# A Phenylalanine Ridge and Its Charged Borders: An Antibody Fv on a Roadblock/LC7 Protein

The most distinctive residue of this site is a phenylalanine standing on the surface of a helix, where a greasy aromatic ring is less often found than a charged or polar side chain. An asparagine and an aspartate flank it, a tyrosine follows, and lysines and an arginine border the patch. A binder here has to satisfy oily rings and positive charge within a small area.

The target was a Roadblock/LC7 family protein from Nitrososphaeria, and the sequence shown may be one domain of it. The binder was an antibody Fv, with a heavy chain (HC) and a light chain (LC). Every structure and every verdict on binding below was computed, and none was measured in a laboratory.

Target sequence: MNDNFYQQRLDEIFQENDIRFAGFIDSKGSLIRGKFREDIVPFETNDEQQKIFRELAYRVATRKNFDYSMGPVKYSASRREKLVMMSFPLKKNILLITTEPNVNIDRLAYKILQILEK

Starting binder, HC then LC: VH: QVQLQESGPGLVKPSETLSLTCTVSGGSLGLAILSWIRQPPGKGLEWIGYILFGEIIHYNPSLRSRVTISVDTSKNQFSLKLSSVTAADTAVYYCARIVPFDDETGELKSIWGQGTMVTVSS VL: DIQMTQSPSSLSASVGDRVTITCQASQDVTDRLNWYQQKPGKAPKLLIYDADDLHTGVPSRFSGSGSGTDFTFTISSLQPEDIATYYCQQAYKPPYTFGLGTKVDIK

Predicted complex (target, then binder):
């Protein structure tokens, strides 16, 4: 894997002020590279984070079964009371982002998609 | 260990209905792709149809008018019925279970039964 | 239906040879392309899924590549136990059609 690919994209993503976490997750739900912004205290424990990554990997894998009729998933978002979670399926990996709750989801997702296409 | 076993009559008369059951052991039917595939003697593989995640059913158009696939989650089984059979339906019939994300490994897991020969003959 | 054209239909090679099999889909299947091995009297075994991912327990001499419509399966160093028929299958759009197979024999 090209570590420079992941780090360059993470550096660009963290230029957005509202990002809490950004990380690339493999198809098995393991973190490849990612971090919280330095001033963030995570809501989740380490064990909870691992479950979130595995559940995300599961959902991405199973959604591909509808690509033939609906096209591939570009991104998914969940707006929670305390944060927004966004996921971006890639060929073999997934980008997971969490943000402060009051972001404009579609506008941020568009910026993220442009970063990923580079 | 998940295992699949086909069962049913090995001999079926022309014009009758071929009926097979696949029993899944060591795991649930769950969020899986449950498929039937057949192979006539000395020939290639033909996908018959599947149940996607227990609900969405697709059949090969070449067999659609004669085929039914069903699931019995209480028995951890899924079944194939093929009506109005002819000698052309003589084949080894396989069931298969594909899990896009295995609970233990996170990898795709594809498990096939050993196959059962069904002969259509007078 | 998506037609799968597999080539060659048969081949013979020596132990240690590189063996290459190709598969062409009649329309774009993205990377949703599987490769199976079938030995006589046995069920097919999945070797490669999603064009280039090894199924668990598959030896590293097996590999796959391609996307879209053109796919390649390679055995880097043919072994005696690799005598089998190999099938490609698209897993993008039902019906999930197979190629006609490639019979691989040892010289």
């Amino acid at each position: 894997m090209n570590d420079n690919f992941y780090q360059q994209r993470l550096d660009e993503i963290f230029q957005e002020n509202d990002i809490r976490f950004a990380g690339f997750i493999d198809s098995k739900g393991s973190l490849i590279r990612g971090k919280f912004r330095e001033d963030i205290v995570p809501f989740e424990t380490n064990d909870e984070q691992q479950k979130i990554f595995r559940e995300l990997a599961y959902r991405v894998a199973t959604r591909k079964n509808f690509d033939y009729s609906m096209g591939p998933v570009k991104y998914s978002a969940s707006r929670r009371e305390k944060l927004v979670m966004m996921s971006f399926p890639l060929k073999k990996n997934i980008l997971l982002i969490t943000t402060e709750p009051n972001v404009n989801i579609d506008r941020l997702a568009y910026k993220i998609l442009q970063i990923l296409e580079k | 260990q998940v295992q699949l076993q086909e069962s049913g009559p090995g001999l079926v008369k022309p014009s009758e209905t071929l009926s097979l059951t696949c029993t899944v052991s060591g795991g649930s039917l769950g969020l899986a792709i449950l498929s039937w595939i057949r192979q006539p003697p000395g020939k290639g593989l033909e996908w018959i149809g599947y149940i996607l995640f227990g609900e969405i059913i697709h059949y090969n158009p070449s067999l659609r008018s004669r085929v039914t696939i069903s699931v019995d989650t209480s028995k951890n089984q899924f079944s194939l019925k093929l009506s109005s059979v002819t000698a052309a339906d003589t084949a080894v019939y396989y069931c298969a279970r594909i899990v896009p994300f295995d609970d233990e490994t996170g990898e795709l897991k594809s498990i096939w039964g050993q196959g059962t020969m069904v002969t259509v003959s007078s | 239906d998506i037609q799968m054209t597999q080539s060659p239909s048969s081949l013979s090679a020596s132990v240690g040879d590189r063996v290459t099999i190709t598969c062409q889909a009649s329309q774009d299947v993205t990377d949703r392309l599987n490769w199976y091995q079938q030995k006589p009297g046995k069920a097919p075994k999945l070797l490669i899924y999603d064009a280039d991912d090894l199924h668990t327990g598959v030896p590293s001499r097996f590999s796959g590549s391609g996307s879209g419509t053109d796919f390649t399966f390679t055995i880097s160093s043919l072994q005696p136990e690799d005598i089998a028929t190999y099938y490609c299958q698209q897993a993008y759009k039902p019906p999930y059609t197979f190629g006609l197979g490639t019979k691989v024999d040892i010289k």

Residues are numbered sequentially along each chain as shown, not by an antibody numbering scheme. The phenylalanine is target Phe66, between Asn65 and Asp67, with Tyr68 just beyond. Target Arg54, Ala57, Tyr58, Ala61 and Thr62 lie on helical surface too, while Lys28 and Lys92 sit in loops at the edges.

In the starting model, CDR-H2 covered Phe66, CDR-H3 lay over Tyr58 and its neighbours, CDR-L3 met Tyr68, and aspartates of CDR-L2 faced Lys92. Each mutant below was compared with the baseline, meaning the best design up to that point.

## CDR-H3 beside Lys28 and Arg54

The first mutant carried two neighbouring edits in CDR-H3, HC G106L+E107G. Gly106 had only grazed target Ser27, Lys28 and Arg54. Glu107 had done more, lying against Lys28 and forming a salt bridge with it.

Relative to the baseline, the pair was predicted to be beneficial for binding the target, and both edits were carried forward. Leu106 now rested on Lys28 and Arg54, and its backbone made a hydrogen bond to Lys28. Gly107 held no steady contact, so the salt bridge was gone. The likely reason is that leucine covered the carbon-rich stretches of these two long side chains, which offset the lost charge pair. The edits were made together, so their separate effects are unknown.

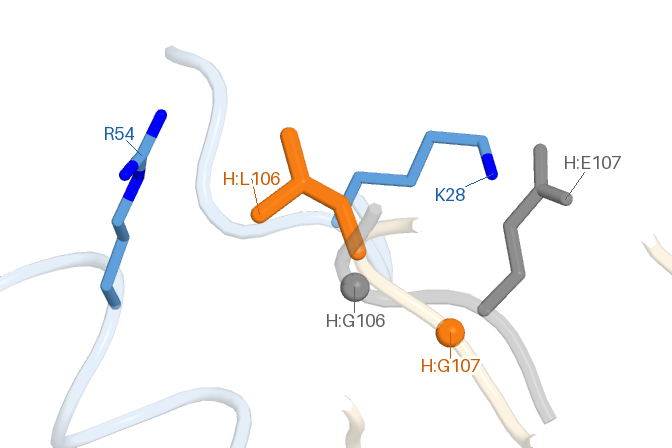
HC G106L+E107G beside target Lys28 and Arg54, with the old side chains in gray, the new ones in orange and the target's residues in blue. Dashes in these pictures mark polar contacts in a single prediction; a bond that most other predictions lack is treated as absent in the text.

## The CDR-L3 tyrosine over Asp67 and Tyr68

The next edit, LC Y92F, removed a single hydroxyl group from CDR-L3. Tyr92 had lain against target Asp67 and Tyr68.

The mutant's grip on the target was predicted to be no tighter and no looser than before, so the baseline stood. Phe92 kept the same two neighbours. The aromatic ring probably supplied most of what this position offered, with the hydroxyl adding little.

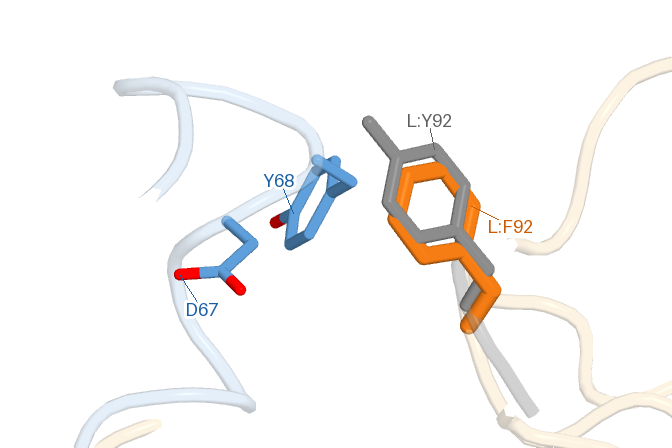
LC Y92F with target Asp67 and Tyr68.

## CDR-H2 over Phe66

Attention then moved to CDR-H2, where HC F53W+I56L exchanged one aromatic residue for a larger one and one branched aliphatic residue for its isomer. Phe53 had rested on target Thr62, and Ile56 on Phe66.

The effect on target engagement was predicted to be a reduction relative to the baseline, and neither edit was kept. Trp53 left Thr62 and leaned on Phe66 instead, where Leu56 also remained. Contact with the key ring was therefore not lost. Perhaps the bulkier indole and the reshaped aliphatic side chain fitted less well around it, but the pair does not show which edit was responsible.

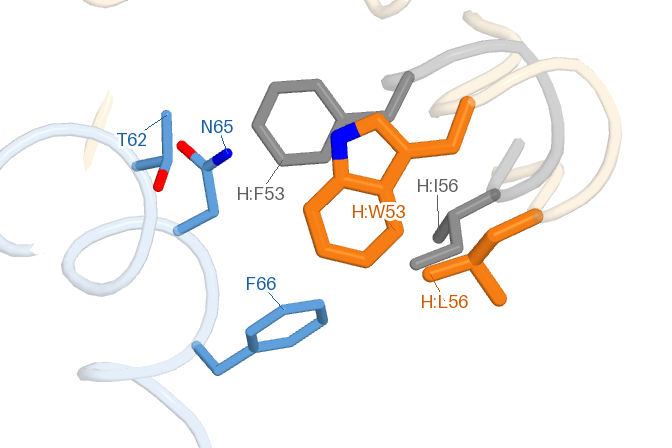
HC F53W+I56L near target Thr62, Asn65 and Phe66.

The following mutant, HC L52D+F53P, altered two adjacent positions in the same loop. Leu52 had covered target Asn65 and Phe66, while Phe53 again sat on Thr62.

The interface of this mutant was expected to be far worse than that of the baseline, which was retained. Neither Asp52 nor Pro53 held a steady contact. The damage also spread: Ile56 came away from Phe66, and HC His58 lost its hydrogen bond to Tyr68. A charged aspartate is a poor partner for an exposed phenylalanine ring, which may explain part of the collapse, although the proline arrived at the same time and its share cannot be separated.

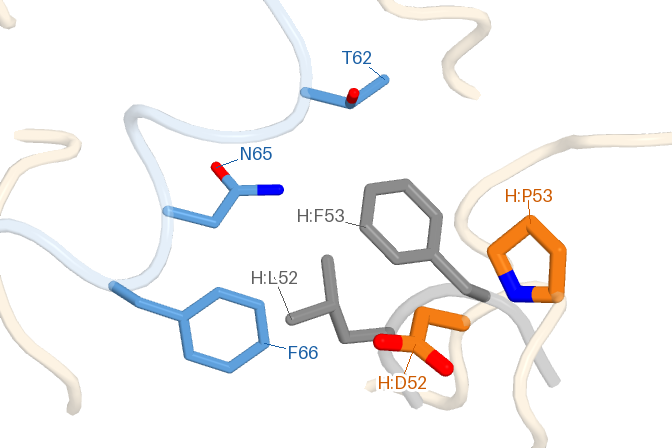
HC L52D+F53P near target Thr62, Asn65 and Phe66.

A single edit, HC I56V, then shortened the CDR-H2 isoleucine by one carbon. In the baseline, Ile56 lay directly against target Phe66.

This mutant was dropped, since it was predicted to bind the target worse. Val56 made no steady contact with Phe66, and nearby Leu52 lost its contact with Asn65. The smaller side chain probably reached the ring less well. Because this edit stood alone, it gives a clearer view of position 56 than the earlier pair did.

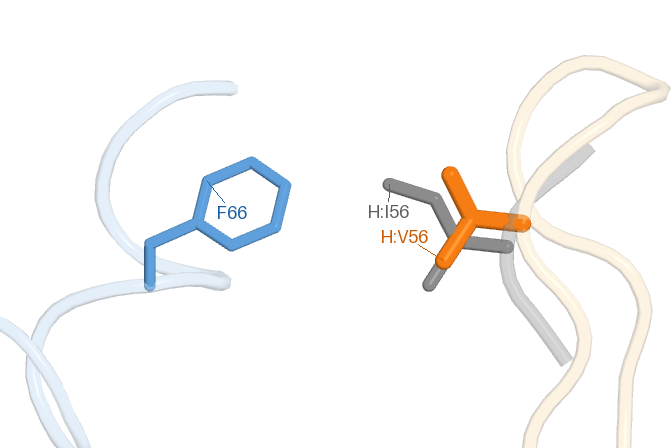
HC I56V at target Phe66.

## The Tyr58 patch and the Lys92 corner

The next mutant joined edits on opposite sides of the interface, HC F101D+LC D53F. In CDR-H3, Phe101 had spread over target Lys28, Ala57 and Tyr58. In CDR-L2, Asp53 had formed a salt bridge with target Lys92.

When evaluated, this binder was predicted to bind far more weakly than the baseline, and both edits were discarded. The model gave no arrangement reliable enough for new contacts to be read. In terms of chemistry, the mutant put a charge where an aromatic ring had met a largely nonpolar patch, and a ring where a negative charge had met a lysine. Either exchange could have hurt, and the result does not divide the blame.

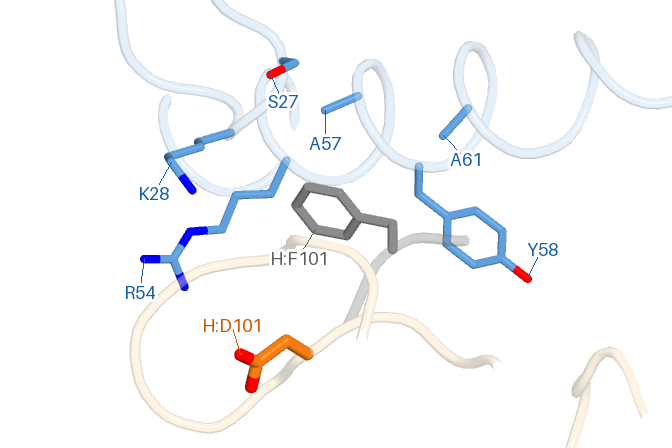
HC F101D, laid onto the earlier design's pose, around target Ser27, Lys28, Arg54, Ala57, Tyr58 and Ala61.

Another two-chain mutant followed, HC L31I+LC D52S. Leu31, in CDR-H1, had only a marginal contact with target Tyr58. Asp52, in CDR-L2, had a salt bridge with Lys92.

Relative to the baseline, the pair was likely detrimental to binding the target, and the baseline was kept. Ile31 had the same marginal contact as its predecessor, while Ser52 replaced the salt bridge with a hydrogen bond to Lys92. Loss of the negative charge is the more visible change and may account for the decline, but the HC edit was never tested by itself.

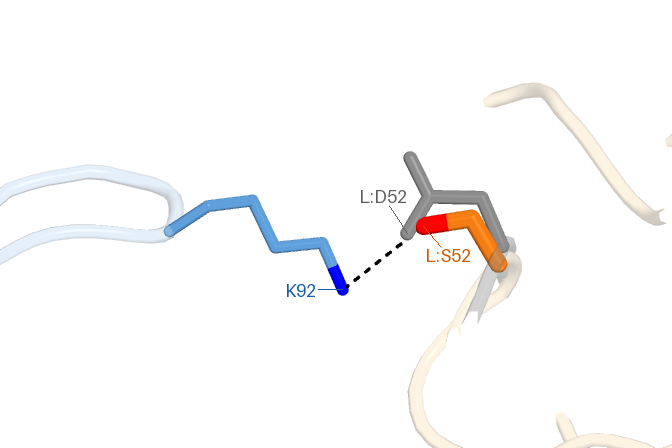
LC D52S at target Lys92.

## The CDR-L3 tip against Tyr68

LC P94G changed a proline near the tip of CDR-L3 to the smallest residue. Pro94 had rested on the ring of target Tyr68.

The mutant's grip was predicted to be much looser than before, and the edit was not kept. No dependable pose emerged, so nothing can be said of what Gly94 touched. Glycine has no side chain to set against the tyrosine, and it also makes a loop more flexible; either property could have contributed.

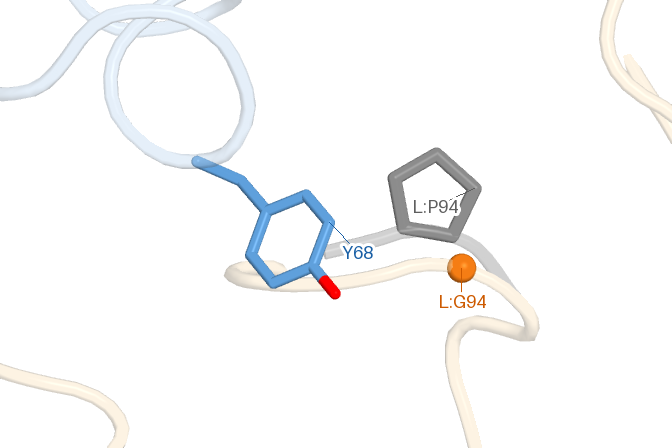
LC P94G at target Tyr68.

The same position was then given a long, charged side chain in LC P94K. The starting point was unchanged, with Pro94 against Tyr68.

Target engagement was again predicted to fall far below that of the baseline, which remained in place. The modelled pose was once more too uncertain to describe. Lysine supplies bulk, so size alone does not seem to be enough here. Both failures are consistent with a need for proline's compact, nonpolar and rigid ring.

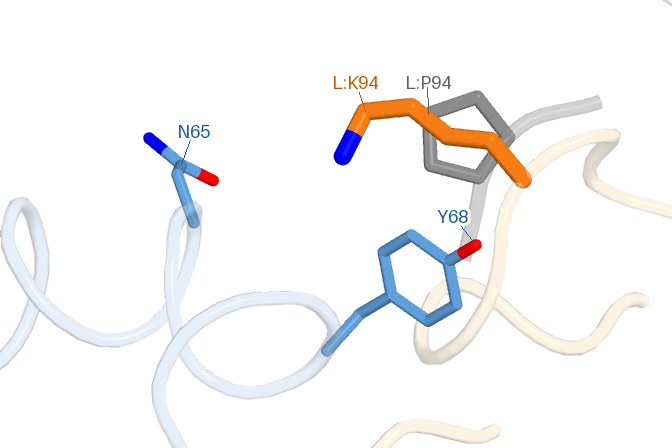
LC P94K near target Asn65 and Tyr68.

Two residues further along CDR-L3, the edit LC Y96K replaced an aromatic residue with a positively charged one. Tyr96 had made only a fleeting contact with target Asn65.

The interface of this mutant was likely better than that of the baseline, and Y96K was carried forward. Lys96 touched Asn65 just as lightly as the tyrosine had. The listed contacts therefore do not explain the predicted gain, and its cause is best left open.

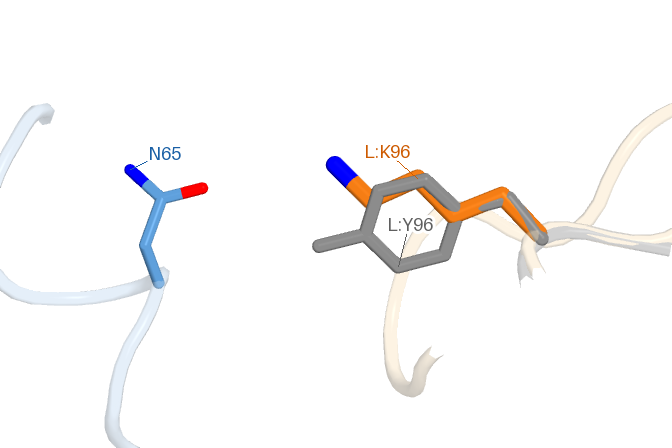
LC Y96K near target Asn65.

LC Y92F was then tried a second time, now on a baseline that included Lys96. Tyr92 still lay against target Asp67 and Tyr68.

The outcome was no gain and no loss in predicted binding, and Tyr92 stayed. Phe92 once more met the same two residues. The repeat supports the earlier inference that the ring matters here more than the hydroxyl.

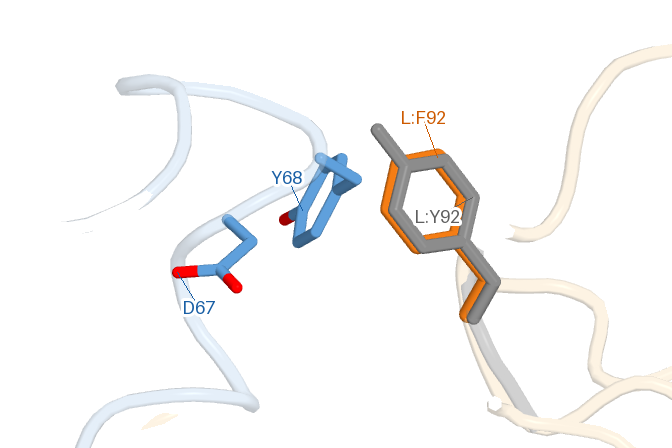
LC Y92F with target Asp67 and Tyr68, in the design carrying LC Lys96.

## CDR-H3 between Arg54 and Tyr58

Back in CDR-H3, HC D103M exchanged a charged residue for a long, flexible, nonpolar one. In the starting design, the backbone of Asp103 had made a hydrogen bond to target Arg54, but in the baseline of this stage the residue had no steady contact with the target.

This binder was predicted to bind more strongly than the baseline, and D103M was adopted. Met103 settled against Arg54 and Tyr58. Its nonpolar side chain probably suited the tyrosine ring and the carbon chain of the arginine, turning an idle position into a contributing one.

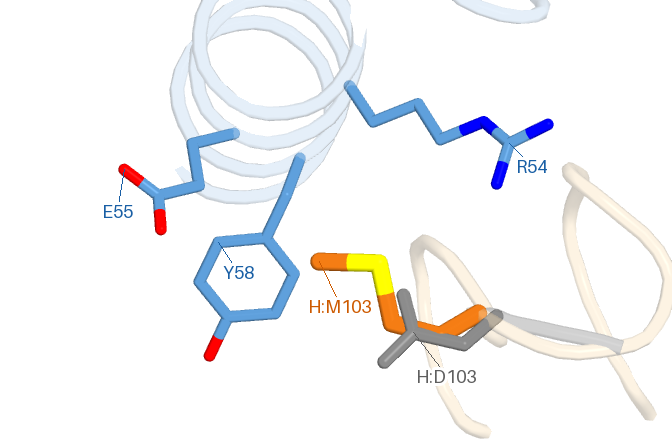
HC D103M near target Arg54, Glu55 and Tyr58.

## The loop edges at Thr62 and Tyr68

HC F53N revisited CDR-H2 with a small polar side chain. Phe53 had been resting on target Thr62.

The edit was likely neutral for binding the target, and Phe53 was retained. Asn53 made no steady contact, so the touch on Thr62 seems to have contributed little by itself.

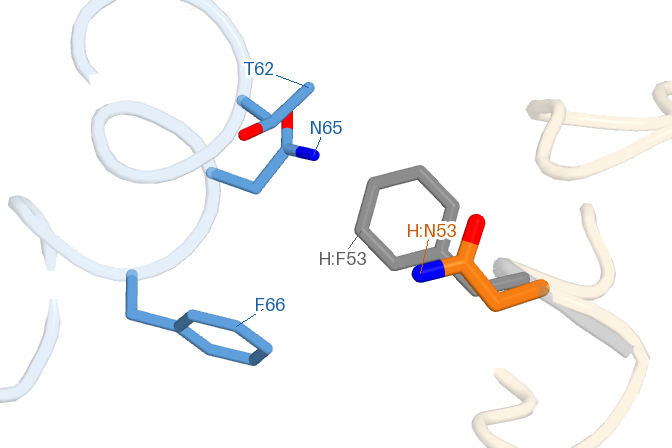
HC F53N near target Thr62, Asn65 and Phe66.

LC K93S shortened a side chain in CDR-L3 and removed its positive charge. Lys93 had lain against target Tyr68.

The mutant's grip was predicted to be neither tighter nor looser than the baseline's, which was left unchanged. Ser93 still met Tyr68, which suggests that neither the length nor the charge of the lysine was essential.

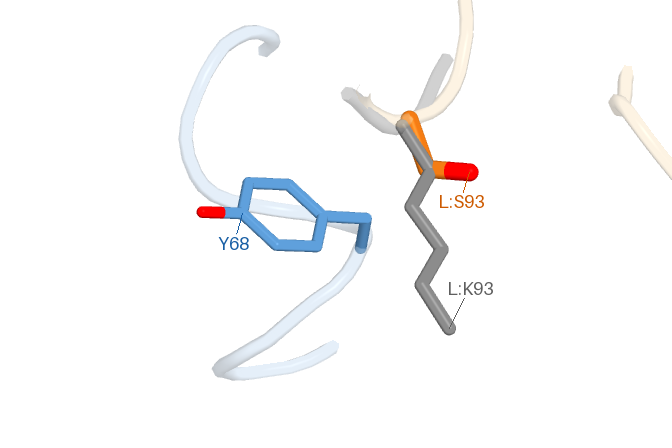
LC K93S at target Tyr68.

## The assembled interface

The best design overall was the HC D103M mutant, which also carried HC G106L+E107G and LC Y96K. It was predicted to bind far better than the starting design, and its modelled interface was a confident one.

Final binder, HC then LC: VH: QVQLQESGPGLVKPSETLSLTCTVSGGSLGLAILSWIRQPPGKGLEWIGYILFGEIIHYNPSLRSRVTISVDTSKNQFSLKLSSVTAADTAVYYCARIVPFDMETLGLKSIWGQGTMVTVSS VL: DIQMTQSPSSLSASVGDRVTITCQASQDVTDRLNWYQQKPGKAPKLLIYDADDLHTGVPSRFSGSGSGTDFTFTISSLQPEDIATYYCQQAYKPPKTFGLGTKVDIK

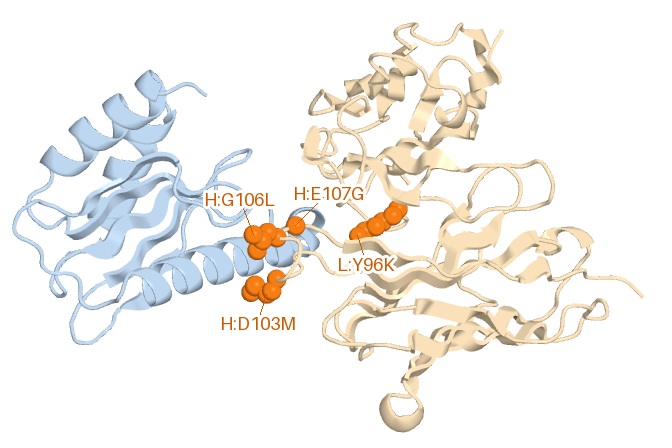
The whole final complex, with the target in pale blue, the binder in pale orange and the side chains that differ from the start shown as orange spheres.

## What this target wants from a binder

For Phe66, the predictions favor aliphatic side chains from CDR-H2. HC Ile56 is the best-supported choice, because trimming it to valine alone was costly. HC Leu52 covers the same ring, and an aspartate there coincided with a collapse, though a proline came with it. HC position 53 appears more tolerant: asparagine was neutral, while tryptophan and proline appeared only in losing pairs.

Around Tyr58, Arg54 and Lys28, the predictions favor nonpolar cover from CDR-H3. Methionine at HC 103 helped on its own. Leucine at HC 106 helped in company with glycine at 107, so its individual share is uncertain. Phe101 is best kept aromatic, with the caution that its aspartate edit was tested only alongside a light-chain change.

At Tyr68, LC Pro94 is the residue to protect, since both glycine and lysine were predicted to be severely damaging. LC position 92 needs an aromatic ring but not necessarily a hydroxyl, and position 93 accepts serine as readily as lysine. Lysine at LC 96 was favored for reasons the contacts do not reveal.

At Lys92, negative charge is the sensible match. In the final model, LC Asp31, Asp52 and Asp53 all form salt bridges with it. Replacing Asp52 or Asp53 accompanied predicted losses, but always together with a heavy-chain edit, so this advice rests partly on general chemistry. Overall, the predictions advise against placing charge over the aromatic patch, shortening the side chain that reaches Phe66, or disturbing the proline that meets Tyr68.